# Side-chain requirements for a minibinder against a VapC family toxin

A binder at this site faces a mixed chemical surface: it must cover exposed aromatic and aliphatic side chains on several helices while accommodating the charged groups around them. The target is a type II toxin-antitoxin system VapC family toxin from Myxococcales, and the binder is a helical miniprotein of 82 residues.

Target sequence: MRLLLDTCALLWFVDDADQLSATARQQLADGDNEVFVSVASYWEIVIKYHKGRLELPCEPDEWFSAAVAEDALLDVEAPDITALHRLGSPGEHKDPFDRLLIATASRLDLAIVTSDVRFAPYGVKVVW

Starting binder sequence: MSEEERERLREFLRRLIRQSAGQAPVLLYLLENGVSEEDLRSRLESLERLAERNFPDEETRRQVERFRESVEEAIRRYRARQ

Folding the sequences together gives this model.
Amino acid sequence: MRLLLDTCALLWFVDDADQLSATARQQLADGDNEVFVSVASYWEIVIKYHKGRLELPCEPDEWFSAAVAEDALLDVEAPDITALHRLGSPGEHKDPFDRLLIATASRLDLAIVTSDVRFAPYGVKVVW
Amino acid sequence: MSEEERERLREFLRRLIRQSAGQAPVLLYLLENGVSEEDLRSRLESLERLAERNFPDEETRRQVERFRESVEEAIRRYRARQ
């Protein structure tokens, strides 16, 4: 299975945190699965860290580099932005980083590892 | 940082810059959806310093400059719409 971590799942996976579900943990540990991290999650982490809204043990670039040592990194590309502007209103699902993750998963046929139930209605596979 | 960690970081930066360069529409989308110009510039400046400090080679510098150009283009287009 090809898996894309959402930002929270990535943070919990790297921290080996109890918030990561047993199913997610099992799937991420399965050697037959490929695990991807998006540039959108990197952008979100850097921005939140510099605003003092996210604590990390080191600078985001060092932290993220260590986290991706085991995984392939995918950048977010914009060819689907026009099609995705119709997904939800700004008031319903307004996190721009989540929308970029959904676009990436749809284009590359990835399952998203996330606890957020709002991802499934976009027609992407969800693992939790 | 070990040599292996430096090489992984350099490769990560190259992929990040390649995928972001010429992607001004994605950066504009972020600006239109609540990511500030300050946030985008702060990220660019952080990336520039990291590349300069760790393993700045000419190819990495050129890729960082392409990303900088994409950021500036997105900001120009955003401001033109205001």

All structures here are predicted, and every binding outcome is computed from their interfaces rather than measured. Each mutant is built on, and compared with, the working design, meaning the best sequence up to that point. Mutations are always in the binder.

## Helices 1 and 2 and neighboring positions

The first mutant combines Leu16 to Ala, Gln23 to Met and Tyr29 to Phe. Leu16 rests on target Val39 and Tyr42, Gln23 grazes target Glu77 and Ala78, and Tyr29 lies against target Ile81, Pro96 and Leu100 while hydrogen bonding to Arg99. Predicted affinity decreases. Met23 reaches target Trp43 and Phe29 adds target Leu84, but the hydrogen bond is gone and Ala16 only brushes Val39. These losses may outweigh the gains, although no single mutation can be blamed.

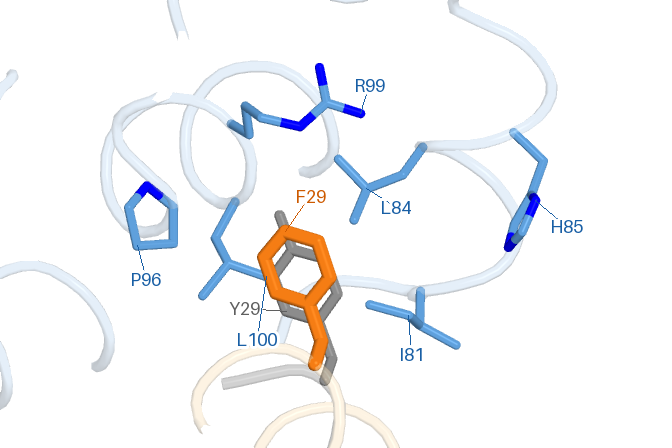
Tyr29 to Phe near target Ile81, Leu84, Pro96, Arg99 and Leu100, with the old side chain gray, the new one orange and target residues blue. Dashes in these pictures mark polar contacts in a single prediction; only those that persist from model to model count as bonds in the text.

Tyr29 to Asp alone replaces the ring that covers target Ile81, Pro96 and Leu100 with a short acid. This mutant is predicted to bind far worse. Asp29 forms a salt bridge with target Arg99 and touches Leu84, but gives up the ring's packing, and binder Leu27 leaves target Trp43. A charge pair apparently cannot replace nonpolar coverage here.

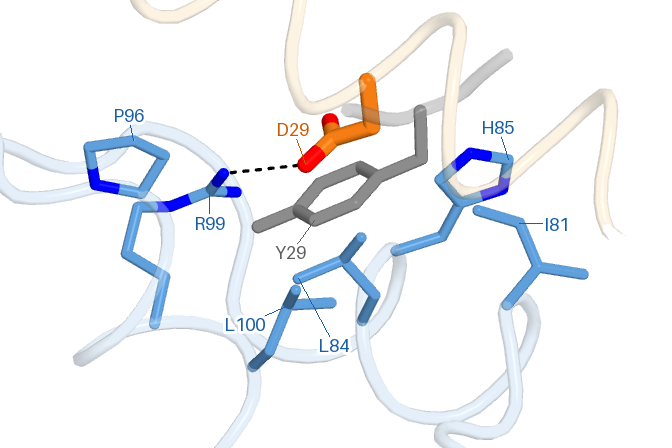
Tyr29 to Asp among target Ile81, Leu84, Pro96, Arg99 and Leu100.

Leu9 to Asp, Arg18 to His and Ser42 to Gln come together. Leu9 contacts target Ser65, Arg18 has no stable partner on the target, and Ser42 skims target His50. Predicted affinity is essentially unchanged, so the mutations are not kept. Asp9 sits against target Val68 and Ala69, Gln42 meets His50, and binder Leu13 takes over Ser65. These positions may be tolerant, or their effects may cancel.

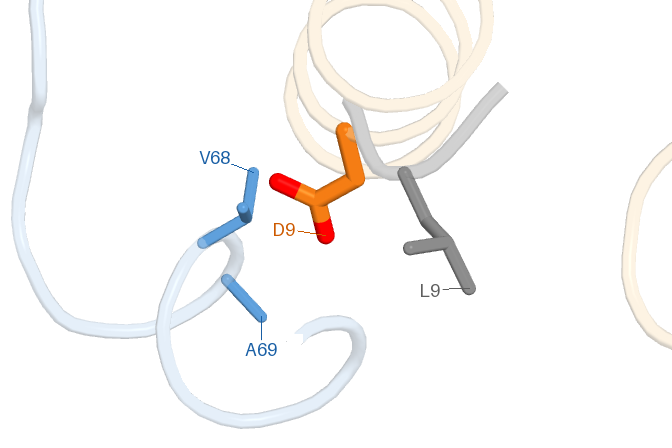
Leu9 to Asp beside target Val68 and Ala69, with the old binder overlaid on the new pose.

The next mutant carries Glu5 to Asn, Arg15 to Gln and Leu27 to Phe. Glu5 makes no lasting target contact, Arg15 lightly touches target Leu73 and Asp75, and Leu27 leans on target Trp43. The combination underperforms in silico. Phe27 stays on Trp43, while Asn5 and Gln15 make only glancing contacts. Removing a positive charge near Asp75 or adding bulk beside Trp43 could be responsible.

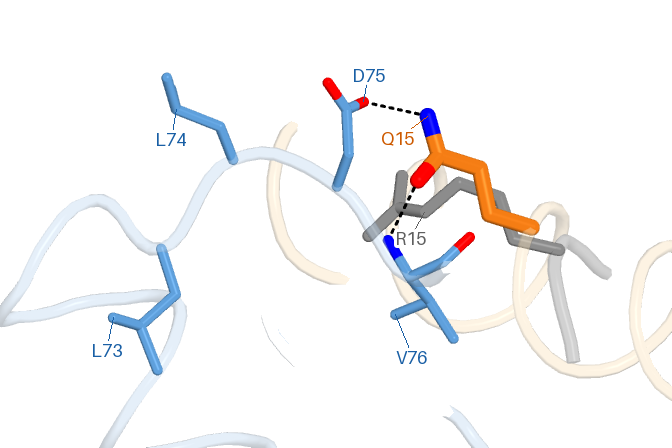
Arg15 to Gln near target Leu73, Leu74, Asp75 and Val76.

Phe12 to Leu, Asn33 to Val and Leu50 to Arg span three helices. Phe12 nestles against target Tyr42, Phe64 and Leu73, Asn33 against target Pro96, and Leu50 against target Asp61. Predicted affinity decreases sharply. The binder can no longer be placed reliably, so there are no new contacts from which to read a cause.

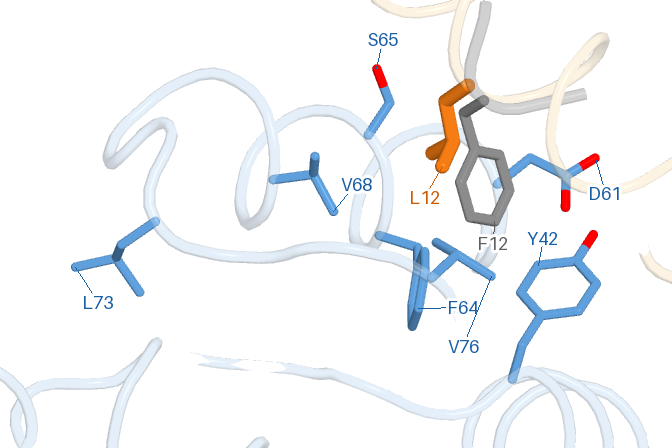
Phe12 to Leu, shown with target residues including Tyr42, Phe64 and Leu73.

Phe12 to Gln alters the same ring, on target Tyr42, Phe64 and Leu73, alongside Ser20 to Ala and Gly22 to Asp. Ser20 just reaches target Trp43, and Gly22 has no regular contact. The set is expected to reduce affinity. Gln12 packs only on target Val68, and neither Ala20 nor Asp22 engages the target. Lost aromatic packing is a plausible cause, though replacing a loop glycine may also matter.

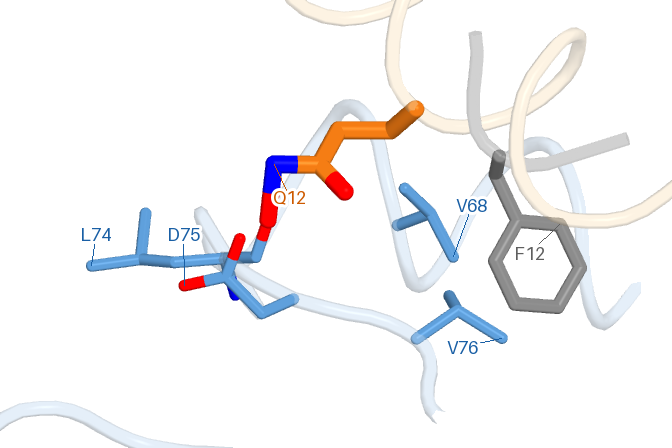
Phe12 to Gln near target Val68, Leu74, Asp75 and Val76, with the old binder overlaid on the new pose.

## Around the target's Pro96 and Phe97

Leu30 to Phe enlarges a side chain seated on target Pro96, Phe97 and Leu100. The mutant is predicted to bind worse. Phe30 keeps the same partners, but neighboring binder Tyr29 loses Leu100, which suggests that the ring crowds a space leucine already fills.

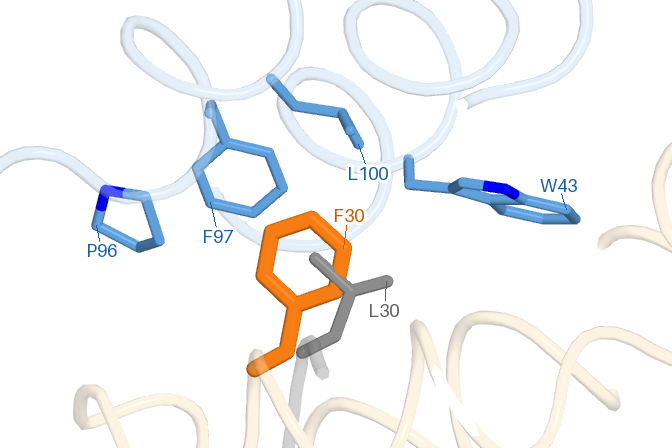
Leu30 to Phe among target Trp43, Pro96, Phe97 and Leu100.

Another mutant joins Val35 to Met, Asp39 to Asn and Leu50 to Trp. Val35 touches target Phe97, Asp39 lies on target Ile47 and pairs with Lys51, and Leu50 contacts target Asp61. It underperforms in silico. Met35 trades Phe97 for Ile47, Asn39 lacks the salt bridge, and Trp50 adds target Ser65. The missing charge pair may contribute, but it is not tested separately.

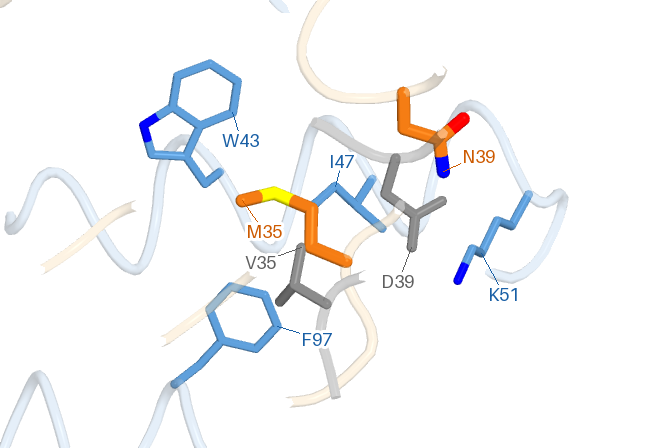
Asp39 to Asn and Val35 to Met near target Trp43, Ile47, Lys51 and Phe97.

Tyr29 to Phe, Leu30 to Pro and Asn33 to Ser all fall in helix 2. The original residues share target Pro96, with Tyr29 and Leu30 also covering Leu100. Together the mutations are expected to reduce affinity greatly. No dependable bound arrangement emerges. Proline lacks a backbone amide hydrogen and may disrupt the helix, though its effect is not isolated.

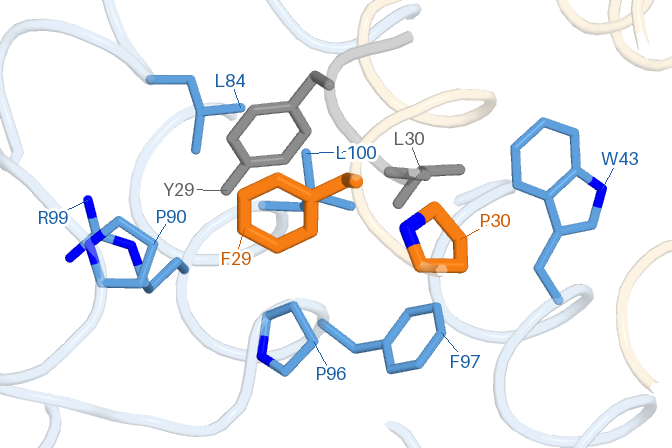
Tyr29 to Phe and Leu30 to Pro, shown with target residues including Pro96, Phe97, Arg99 and Leu100.

Asn33 to Leu puts a hydrocarbon in place of the amide resting on target Pro96. Predicted affinity decreases. Leu33 retains Pro96, and binder Phe12 and Arg15 gain packing with target Asp75, so the contacts leave this result unexplained.

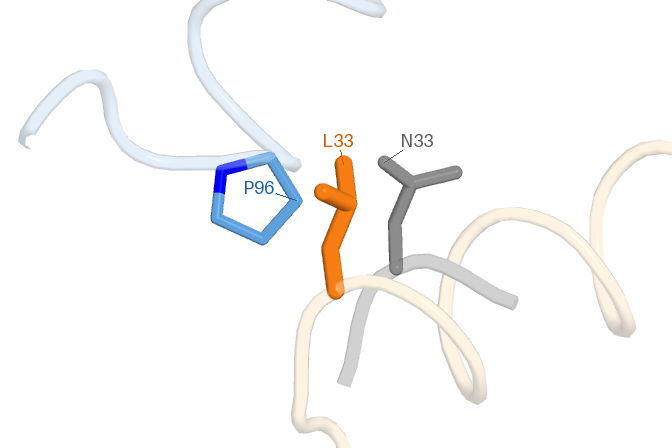
Asn33 to Leu beside target Pro96.

Val35 to Pro changes the loop residue that meets target Phe97. This mutant underperforms in silico. Pro35 keeps Phe97 and adds target Ile47, while binder Gln23 reaches target Trp43. The cost is not evident in the contacts and might come from proline's restricted backbone.

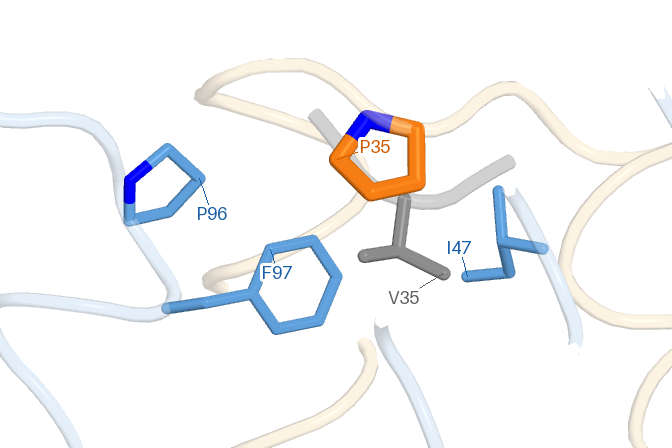
Val35 to Pro near target Ile47, Pro96 and Phe97.

Val26 to Leu lengthens a side chain that abuts target Leu100. The mutation is expected to reduce affinity, and the starting sequence remains the working design. Leu26 holds Leu100 and also reaches target Pro79. It may fit less comfortably than valine, but the contacts show no clear penalty.

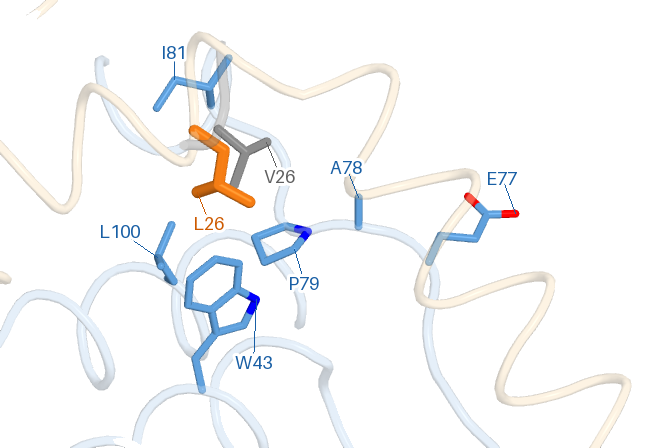
Val26 to Leu near target Trp43, Pro79, Ile81 and Leu100.

## Around the target's Tyr42 and Trp43

Leu16 to Phe, Tyr29 to Trp and Ser42 to Asn are made together. Leu16 sits on target Val39 and Tyr42, Tyr29 covers target Ile81, Pro96 and Leu100 and hydrogen bonds to Arg99, and Ser42 grazes target His50. The mutant is predicted to bind better and becomes the working design. Phe16 adds target Phe64, Trp29 exchanges the hydrogen bond for added packing on target Leu84 and Arg99, and Asn42 settles against His50. Binder Leu27 and Asn33 lose their contacts with target Trp43 and Pro96, respectively. Broader aromatic coverage probably helps, but the credit belongs to the set.

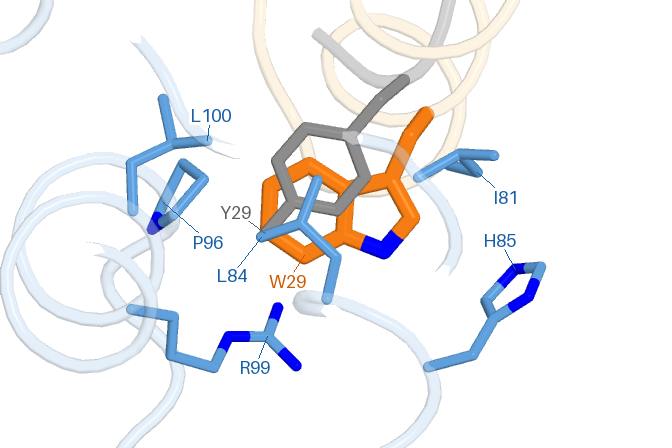
Tyr29 to Trp among target Ile81, Leu84, Pro96, Arg99 and Leu100.

Leu50 to Met places a more flexible nonpolar chain where leucine meets target Asp61. Predicted affinity stays about level, and leucine is retained. Met50 touches both Asp61 and target Tyr42, and its similar size and character may make it a near equivalent.

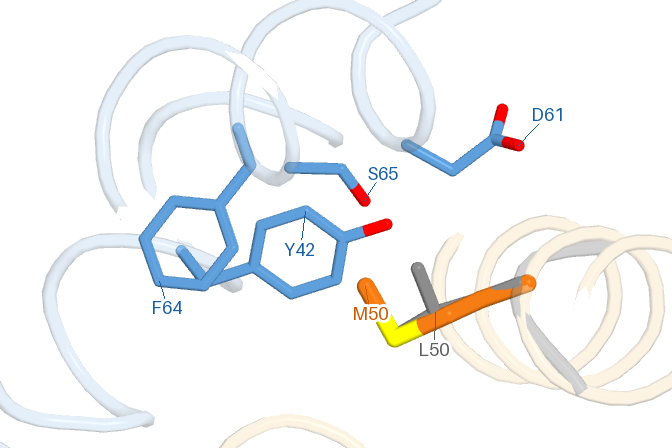
Leu50 to Met near target Tyr42, Asp61, Phe64 and Ser65.

Arg43 to Val shortens and neutralizes a binder side chain lying across target Tyr42 and Trp43. Predicted affinity increases markedly, and the mutation is carried forward. Val43 fits against target Trp43, Val46 and Ile47. Binder Gln23 and Leu27 also close onto Trp43, and binder Gln19 meets target Ala78. A compact hydrophobic group likely suits this nonpolar patch better than a long charged one and lets its neighbors approach.

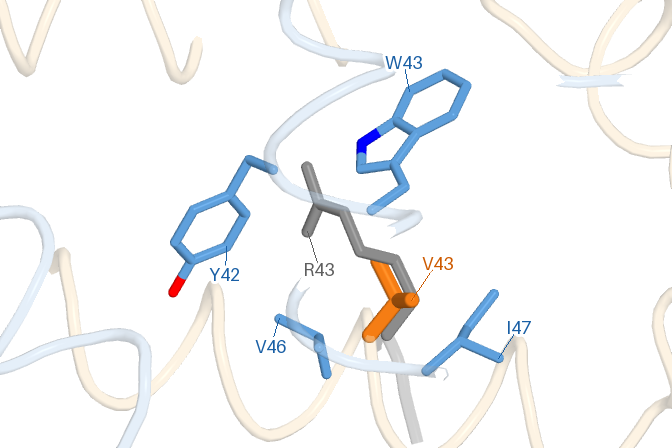
Binder Arg43 to Val among target Tyr42, Trp43, Val46 and Ile47.

Ala24 to Gly removes a methyl group at the start of helix 2, where alanine has no persistent target contact. The mutant outperforms the working design in silico and replaces it. Gly24 likewise stays off the target, and binder Leu9 loses target Ala69. The contacts do not account for the gain, which might reflect backbone freedom beside the loop.

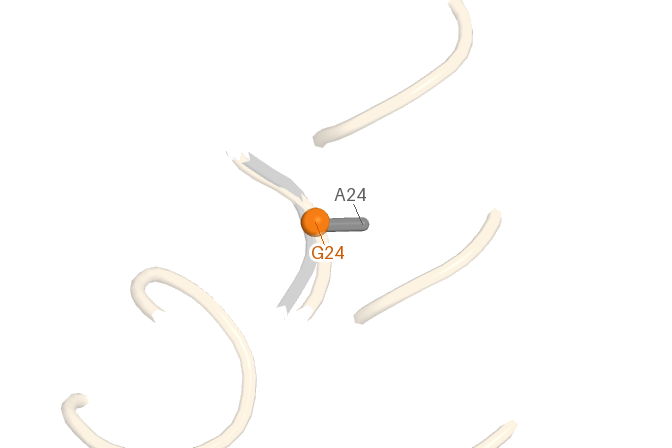
Ala24 to Gly, with no target residue near enough to be drawn.

## Near the target's Asp75 and Asp61

Phe12 to Leu, Arg15 to Lys and Ser20 to Trp all lie in helix 1. In the working design, Phe12 spreads over target Val37, Phe64, Val68 and Leu73 through Asp75, Arg15 packs and forms a salt bridge with Asp75, and Ser20 hydrogen bonds to target Trp43. The mutant is predicted to bind worse. Leu12 keeps only Val68 and Leu74, Lys15 preserves the salt bridge, and Trp20 swaps the hydrogen bond for packing on target Val39, Tyr42 and Trp43. Binder Phe16 loses target Val37 and Ser38. The shrunken footprint at position 12 is a likely contributor, although the other mutations may share the blame.

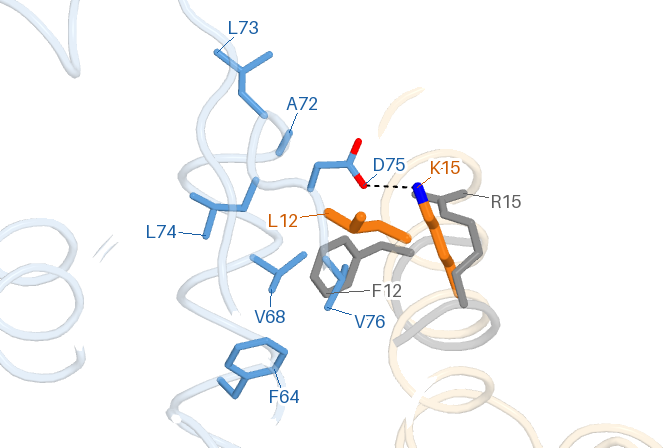
Phe12 to Leu and Arg15 to Lys near target Phe64, Val68, Leu73, Leu74 and Asp75.

Leu50 to Lys introduces a charge where leucine now contacts target Tyr42, Asp61 and Phe64. Predicted affinity decreases. Lys50 forms a salt bridge with Asp61 but leaves both rings, suggesting that the ion pair does not repay the lost hydrophobic packing.

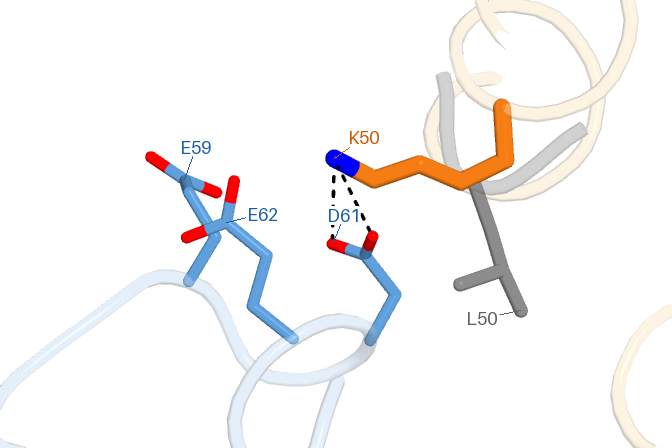
Leu50 to Lys near target Glu59, Asp61 and Glu62, with the old binder overlaid on the new pose.

## The whole interface

The best design overall carries Leu16 to Phe, Ala24 to Gly, Tyr29 to Trp, Ser42 to Asn and Arg43 to Val. It is predicted to bind far better than the start, and its interface is modelled with confidence.

Final binder sequence: MSEEERERLREFLRRFIRQSAGQGPVLLWLLENGVSEEDLRNVLESLERLAERNFPDEETRRQVERFRESVEEAIRRYRARQ

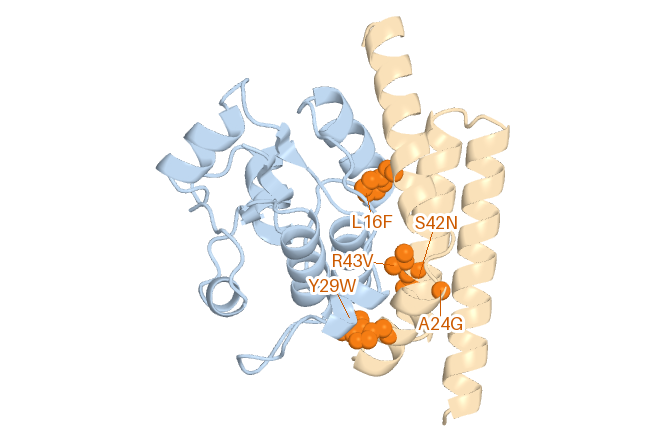
The final complex, with the target pale blue, the binder pale orange and side chains that differ from the start as orange spheres.

The predictions favor a binder that covers the target's nonpolar patches with side chains of matched size. Aromatic residues at binder positions 12 and 16 cover the region around target Phe64. A broad ring at 29, flanked by Val26 and Leu30, covers target Ile81, Pro96 and Leu100. A small hydrophobic residue at 43 fits target Trp43, Val46 and Ile47, and gives the clearest gain from a single mutation. Leucine or methionine suits position 50, and glycine is preferred to alanine at 24. Support for Phe12, Phe16 and Trp29 specifically comes only from combined mutations.

Polar contacts complete the modelled interface: binder Arg15 pairs with target Asp75, binder Asp39 with target Lys51, and binder Arg49 and Arg53 with the acidic stretch around target Asp61. The predictions argue against trading packing for a salt bridge at 29 or 50, enlarging 26 or 30, and placing leucine at 33 or proline at 35. Less directly, they also discourage removing the ring at 12 or putting proline within helix 2.